Biochemist: This site on the chemotaxis protein CheY mixes arginines and carboxylates with exposed hydrophobic side chains. How can a minibinder cover the greasy parts while satisfying the charges?

The target is: MSEPIRLGWAPVTDRDHRREVAWRLVRELIGQPGIRISNRCPRCGADHGPVEVEGVAVTASVSYAAGWAVVALAPAAAGTVGVDAEPEVDLRRDRTGLTGVLGAGPATTRDWVRVEAALKADRRGLRVEPALVHVTGTDGTDDTTGASWRARVPGRAHPLLGWDLDGPPGVLVSAALASLEPADR

The starting binder, our first template, is: MEITVKKPNGITLTVTDVEEDDDKYVADIDVFDANGKLIDQIKFAVSVEYIDSVAEAVERLLEILLKNYP

The two are predicted to dock like this:
């Protein structure tokens, strides 16, 4: 079974250097140590925007959880990737918060991780209301990708593909891939 | 940081604390009824990814919670 998503993770022992760990991991996954990597926001110029890998045709996304940096890569021709990682025991989101944000209960941390990965792949973040992201499971019916779920995101003609992935110990990981169609402009 | 949003029925959500934890910002939120009585406390973590600031992300979170909070 082939997946377009390459996933990797590495421990972060010093949170002030977590980005250095993530960038090293991206270079290792690509196999090219000298690649320039950035995450400048195109709206404001600060370092909270999409991960960009110079001179290599990949899309990348990074998430941090429980002392791990988690990186997802896919071919740029496939679209844009988003990854989210959260501790399985999530002390940062309570049940009222999950239900309130997702608009339905019962809601779990995995439900949020899928939605967050989808919104990161969509590249609009919380500008899209999470409750309007409709995730449906799949039984591997997409023979070319082996996706675990699909997500309909407002303003897109086609659903995003999604995967629940094995990550570091005690960490839930999901990734999503948005095709190259523009979101509703 | 302290941000407050209010429903027409008097229900109020107030962020009482925001702390950075990894790439997320963890907000503690108090919920008050129309009489000012504390009726709930919510904790949720948000990202500023693709959002211009922590304050905007937190305001978005409160607006979302307010809409979906009974």
């Amino acid at each position: 079974m082939s997946e377009p998503i390459r996933l990797g993770w590495a421990p972060v022992t010093d949170r002030d250097h977590r980005r250095e760990v993530a960038w090293r991991l991206v270079r290792e996954l690509i196999g090219q140590p000298g690649i320039r990597i950035s995450n400048r926001c195109p709206r404001c110029g600060a370092d909270h925007g999409p991960v960009e890998v110079e001179g290599v045709a990949v899309t990348a996304s990074v998430s941090y959880a429980a002392g791990w940096a988690v990186v997802a890569l896919a071919p740029a021709a496939a679209g844009t990737v988003g990854v989210d990682a959260e501790p399985e025991v999530d002390l940062r989101r309570d049940r009222t918060g999950l239900t309130g944000v997702l608009g339905a209960g019962p809601a779990t941390t995995r439900d949020w991780v899928r939605v967050e990965a989808a919104l990161k792949a969509d590249r609009r973040g919380l500008r899209v209301e999470p409750a309007l992201v409709h995730v449906t499971g799949t039984d591997g019916t997409d023979d070319t990708t082996g996706a675990s779920w699909r997500a309909r995101v407002p303003g897109r003609a086609h659903p995003l593909l999604g995967w629940d992935l094995d990550g570091p110990p005690g960490v839930l990981v999901s990734a999503a891939l948005a095709s190259l169609e523009p979101a509703d402009r | 940081m302290e941000i407050t949003v209010k429903k027409p029925n008097g229900i109020t959500l107030t962020v009482t604390d925001v702390e950075e934890d990894d790439d997320k910002y963890v907000a503690d939120i108090d919920v008050f009824d129309a009489n000012g009585k504390l009726i709930d406390q919510i904790k949720f973590a948000v990202s500023v990814e693709y959002i211009d600031s922590v304050a905007e992300a937190v305001e978005r979170l409160l607006e979302i919670l307010l809409k979906n909070y009974p």

Structural biologist: Every structure and outcome here is computed, with no measurement behind it. Each variant is compared with the template, the best design so far. Mutations are in the binder, and the partners they contact are CheY's.

Biochemist: How does p.Ile42Arg + p.Tyr69His compare with the template?

Structural biologist: Ile42 rests on target Thr96, while Tyr69 has no stable partner. The variant is predicted to underperform by a wide margin. No reliable pose emerges, so I can only suspect that arginine suits the Thr96 contact poorly.

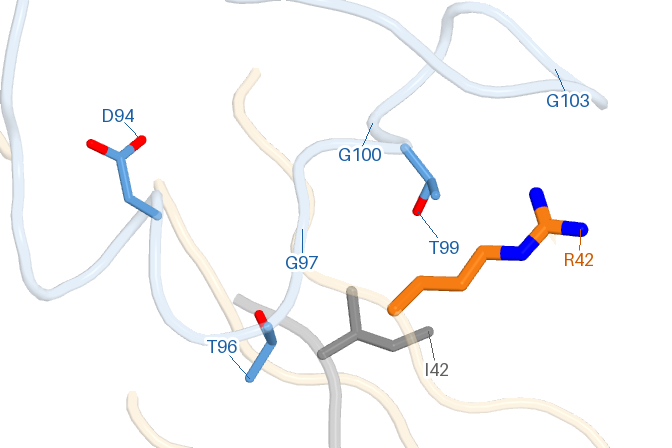
The p.Ile42Arg site near target Thr96 and Gly97, with the old side chain gray, the new one orange and target residues blue. Only one of the repeated predictions is pictured each time, with dashes for its possible hydrogen bonds; the text follows the consensus of the predictions, so the two can differ.

Biochemist: After p.Lys43Arg + p.Glu56Ala + p.Arg60Glu, is predicted binding more or less avid?

Structural biologist: Lys43 pairs its backbone with target Asp94. On the binder's helix, Glu56 forms a salt bridge with Arg127, and Arg60 hydrogen-bonds to Leu126's backbone. Much less avid, the prediction suggests. Arg43 preserves its contacts, but both polar links from the helix vanish, making their loss the likelier cause.

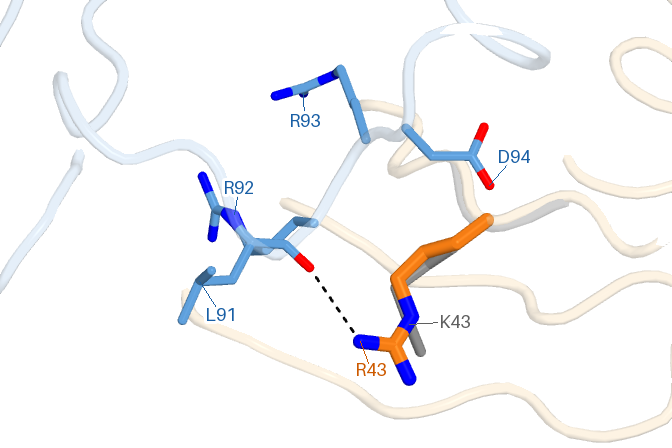
The p.Lys43Arg site beside target Arg92 and Asp94.

Biochemist: Does p.Tyr50Phe + p.Ile51Ala weaken or strengthen modelled binding?

Structural biologist: In this loop, Tyr50 hydrogen-bonds to target His48, Lys120 and Arg127, and Ile51 leans on Leu126 and Arg127. The pair strengthens predicted binding and enters the template. Phe50 settles against Glu116, Leu119, Lys120, Gly125 and Leu126, while Ala51 keeps only a backbone bond to His48. Losing the hydroxyl and the neighboring bulk may together let the ring seat better.

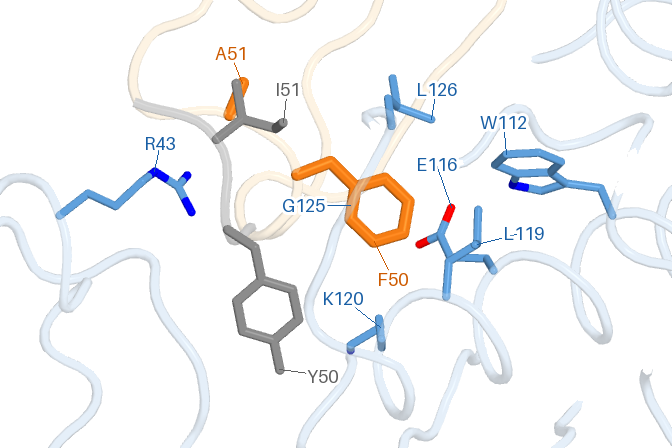
Mutations p.Tyr50Phe + p.Ile51Ala with target Glu116, Leu119, Lys120 and Leu126.

Biochemist: Is p.Asp22Ile + p.Lys43Val a help, a hindrance or neither?

Structural biologist: Loop residue Asp22 pairs with target Arg15, and Lys43 holds Asp94 through its backbone. A predicted hindrance. Ile22 and Val43 lie against target arginines, but that salt bridge and those backbone bonds disappear. Nonpolar contact seems a poor substitute.

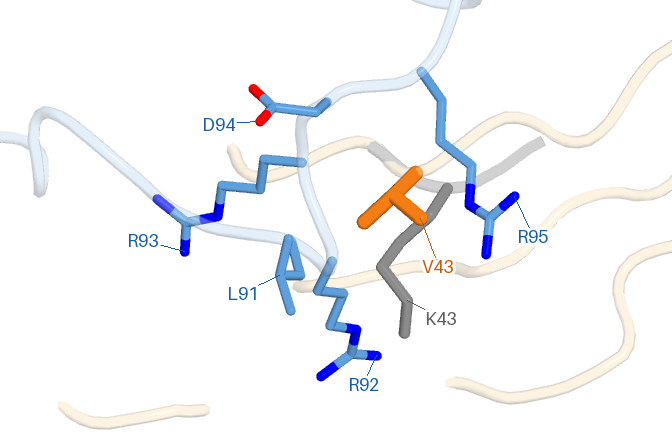
The p.Lys43Val site along target Leu91 to Arg95.

Biochemist: Does p.Asp40Glu + p.Phe44Tyr + p.Arg60Val damage the interface?

Structural biologist: Asp40 grazes target Thr96, and Arg60 bonds to Leu126. Phe44 reaches from the fourth strand to Arg93, Gly97, Leu98, Val101 and Trp112. Yes, predicted binding suffers badly. Tyr44 retains only Val101 and Trp112, Val60 loses the hydrogen bond, and Glu40 changes little. The hydroxyl may fit this largely nonpolar pocket poorly, though its effect isn't isolated.

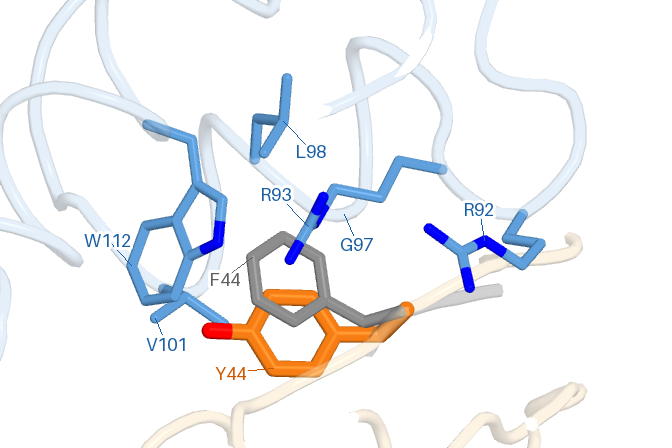
The p.Phe44Tyr site with target Leu98, Val101 and Trp112.

Biochemist: How does p.Asp21Glu + p.Asp23Arg + p.Lys67Arg fare?

Structural biologist: Asp21 bridges target Arg15 and Arg92, Asp23 hydrogen-bonds to Ser63 and Tyr64, and Lys67 pairs with Glu129. The variant is expected to underperform the template. Arg67 keeps its salt bridge and Arg23 finds Gly49's backbone, but Glu21 merely brushes Arg15. Length may matter there as well as charge.

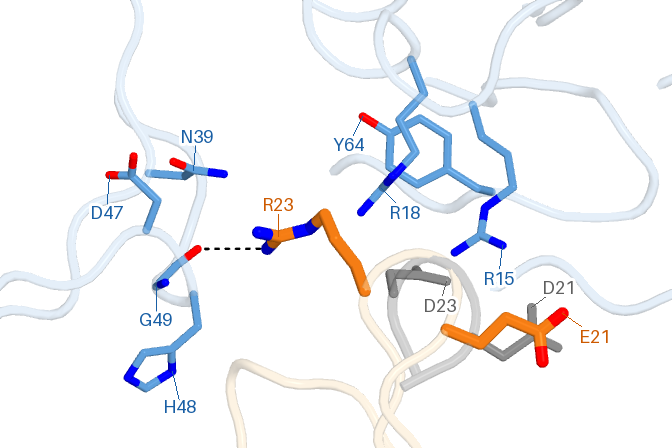
Mutations p.Asp21Glu + p.Asp23Arg with target Arg15, Gly49 and Tyr64.

Biochemist: With p.Ser47Asp + p.Phe50Tyr + p.Asn68Arg, is the variant predicted to bind more or less avidly?

Structural biologist: Ser47 touches target Glu116, Phe50 lies against Leu119 and Leu126, and Asn68 bonds to Gly100's backbone. Far less avidly, as modelled. Asp47 pairs with Lys120 but approaches Asp84 and Glu116, while Arg68 loses the hydrogen bond. Tyr50 keeps most of the ring's contacts and adds hydrogen bonds, so I suspect the other two mutations more.

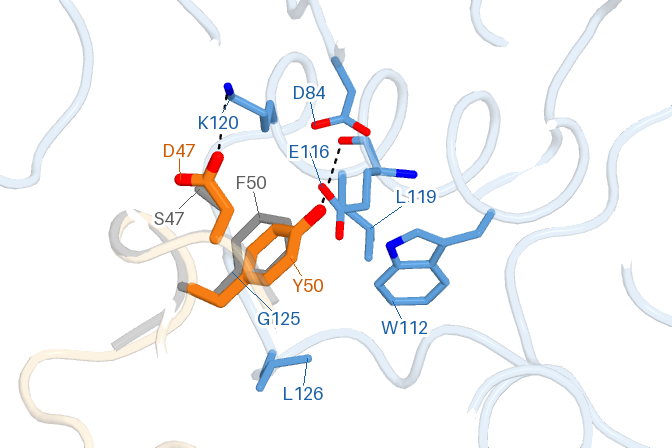
Mutations p.Ser47Asp + p.Phe50Tyr with target Asp84, Glu116, Lys120 and Leu126.

Biochemist: Is computed binding stronger or weaker with p.Phe44Gln + p.Ala45Lys?

Structural biologist: Phe44 occupies its pocket, and Ala45's backbone bonds to target Arg93. Predicted binding weakens sharply. Gln44 touches only Val101. Lys45 gains salt bridges to Glu86 and Asp90 but sits near Arg92 and Arg93, a mixed bargain that probably cannot repay the lost aromatic packing.

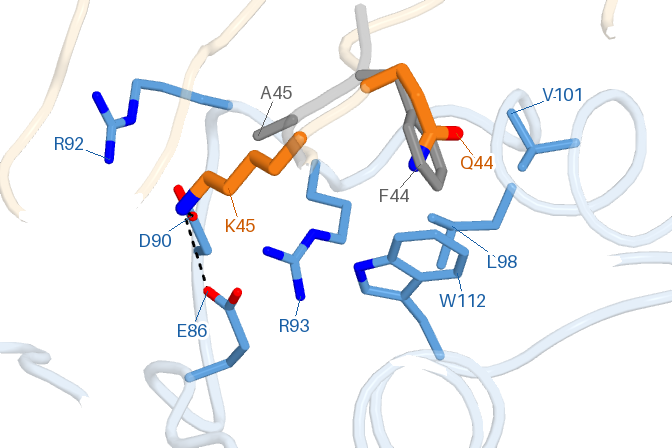
Mutations p.Phe44Gln + p.Ala45Lys with target Glu86, Asp90, Arg93 and Val101.

Biochemist: What is your verdict on p.Val48Gln + p.Asn68Tyr + p.Tyr69Gln?

Structural biologist: Val48 rests on target His48, Asn68 bonds to Gly100, and Tyr69 skims Thr96. A major hindrance, by prediction. Gln48 keeps only its backbone bond, Tyr68 trades the Gly100 bond for one to Glu129, and Gln69 hardly engages. Binder Val46 also loses Trp112 and Leu126, so poorer hydrophobic packing may be responsible.

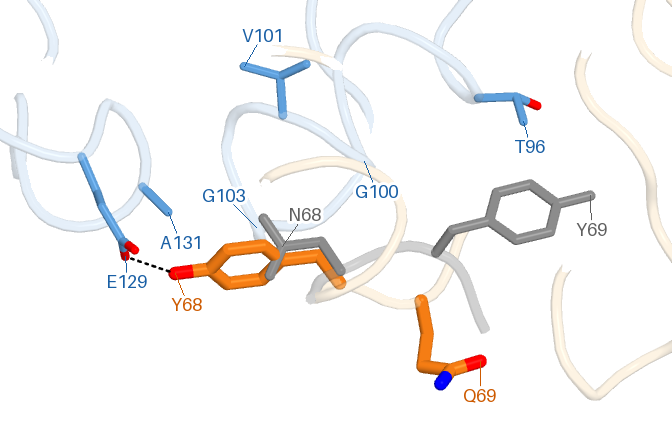
Mutations p.Asn68Tyr + p.Tyr69Gln with target Gly100, Glu129 and Ala131.

Biochemist: Does p.Val46Glu + p.Glu49Met + p.Arg60Met harm the interface?

Structural biologist: Val46 contacts target Trp112 and Leu126, Glu49 pairs with Lys120, and Arg60 bonds to Leu126. Yes, binding is expected to suffer greatly. The binder cannot be placed with confidence. Burying a carboxylate while removing polar partners is a plausible cause.

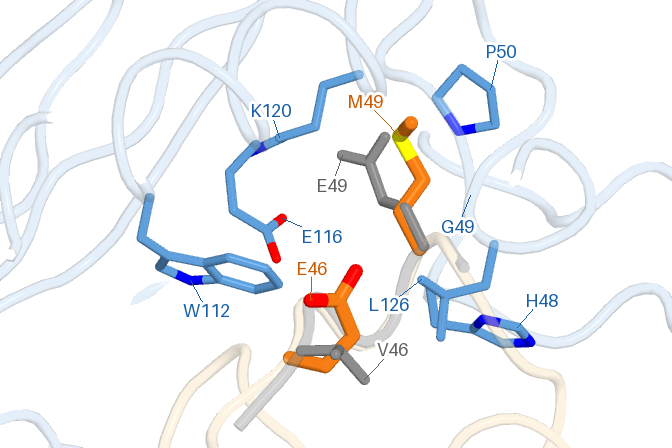
Mutations p.Val46Glu + p.Glu49Met with target Trp112, Lys120 and Leu126.

Biochemist: How do you rate p.Asp30Glu + p.Asp40Gln + p.Gln41Lys?

Structural biologist: Among these strand residues, Asp30 has no lasting contact, while Asp40 and Gln41 just graze target Thr96 and Asp94, respectively. The variant is predicted to outperform the template, and replaces it. Gln40 packs against Thr96 and hydrogen-bonds to it, and binder Phe50 gains a backbone bond with Leu126. Those contacts may explain the gain, since Glu30 and Lys41 add none.

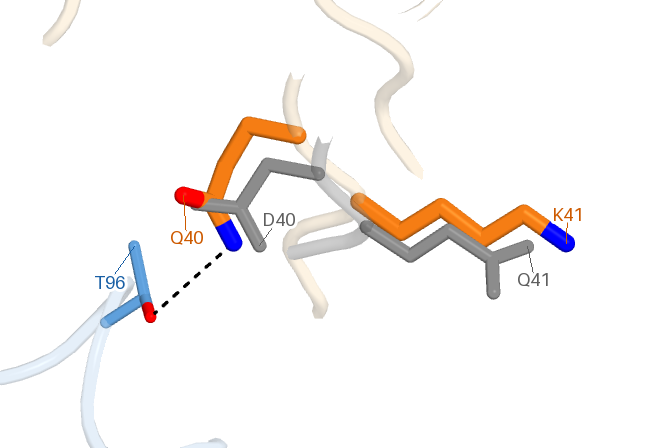
Mutations p.Asp40Gln + p.Gln41Lys beside target Thr96.

Biochemist: After p.Asn9Thr + p.Glu19Val + p.Glu63Asn, is modelled binding more or less avid?

Structural biologist: None of the original residues touches CheY consistently. More avid, it seems from the prediction, so this becomes the template. The replacements make no stable contact either. Elsewhere, binder Asp23 gains packing against Ser63 and binder Arg60 against Arg127, but other contacts lapse. The contacts don't clearly explain this result.

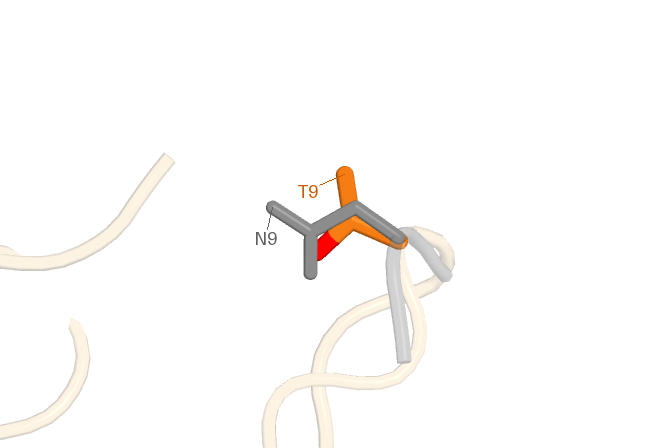
The p.Asn9Thr site, with no target residue near enough to draw.

Biochemist: Does p.Asp21Ile + p.Lys43Gly + p.Phe44Tyr strengthen or weaken predicted binding?

Structural biologist: Asp21 bridges target Arg15 and Arg92, Lys43 pairs with Asp94's backbone, and Phe44 sits against Leu98, Val101 and Trp112. The combination greatly weakens modelled binding. Ile21 loses the salt bridges, Gly43 loses the backbone bonds, and Tyr44 again keeps only Val101 and Trp112. Each could contribute, with glycine perhaps loosening the strand.

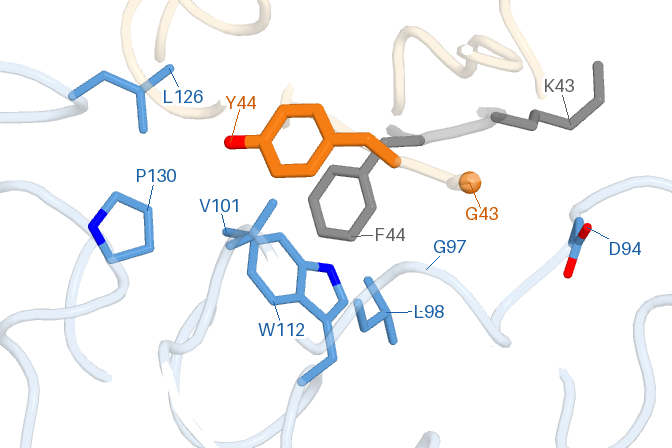
Mutations p.Lys43Gly + p.Phe44Tyr with target Asp94, Leu98, Val101 and Trp112.

Biochemist: Would p.Ile42Tyr + p.Ser47Glu help or hinder?

Structural biologist: Ile42 touches target Thr96, and Ser47 touches Glu116. A large predicted hindrance. Tyr42 keeps Thr96 and adds Gly97. Glu47, like aspartate earlier, reaches Lys120 but lies close to Asp84 and Glu116, suggesting that repulsion outweighs the salt bridge.

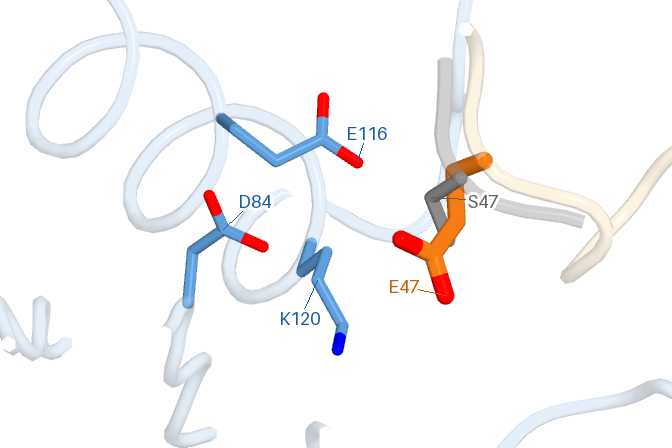
The p.Ser47Glu site with target Asp84, Glu116 and Lys120.

Biochemist: Is the interface damaged by p.Phe44Tyr + p.Ala45Tyr + p.Ser47Ala?

Structural biologist: Phe44 fills its pocket, Ala45 contacts target Arg93, and Ser47 meets Glu116. Yes, computed binding suffers severely. Without a trustworthy pose, I can only infer that the added hydroxyl and bulk keep the strand from seating.

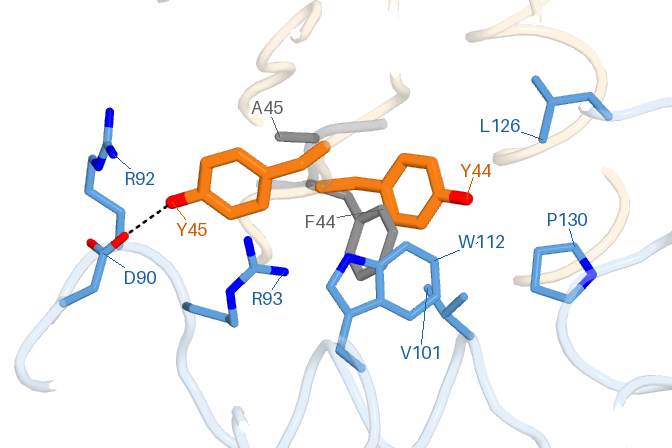
Mutations p.Phe44Tyr + p.Ala45Tyr with target Arg93, Val101 and Trp112.

Biochemist: Which design is best overall?

Structural biologist: The one combining p.Tyr50Phe + p.Ile51Ala, p.Asp30Glu + p.Asp40Gln + p.Gln41Lys, and p.Asn9Thr + p.Glu19Val + p.Glu63Asn. Its interface is confidently predicted and ranks far above the starting one.

Its sequence is: MEITVKKPTGITLTVTDVVEDDDKYVADIEVFDANGKLIQKIKFAVSVEFADSVAEAVERLLNILLKNYP

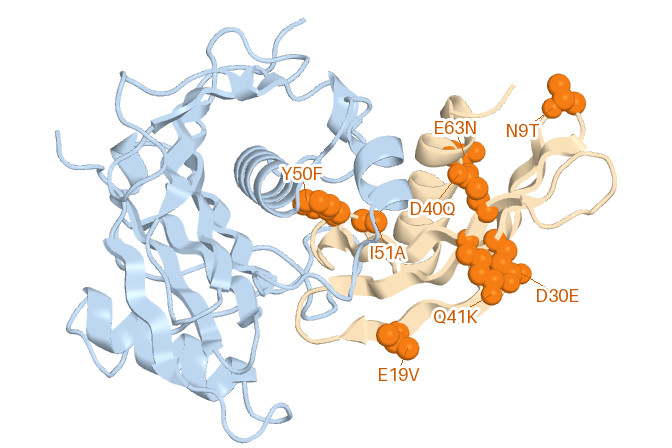
The whole final complex, with CheY pale blue, the binder pale orange and side chains that differ from the start as orange spheres.

Biochemist: So what does CheY want from a binder?

Structural biologist: The mutations come in groups, so individual preferences are inferences. The predictions favor a hydrophobic center: binder Phe44 against target Leu98, Val101 and Trp112, with binder Val46 and Phe50 covering Trp112 and Leu126. They favor small side chains at binder positions 45, 47 and 51, and a residue at 43 that preserves backbone pairing with Asp94.

Around that center, they favor matched polar groups. Binder aspartates 21 to 23 engage target Arg15, Arg18, Arg92 and Ser63. The binder's Gln40 meets Thr96, its Glu49 pairs with Lys120, its Arg60 lies on Leu126, and its Asn68 bonds to Gly100.

They disfavor tyrosine or glutamine at binder position 44, carboxylates at 46 or 47, and trading the rim's salt bridges for nonpolar contact. A new salt bridge seems to offer little when it also brings like charges together.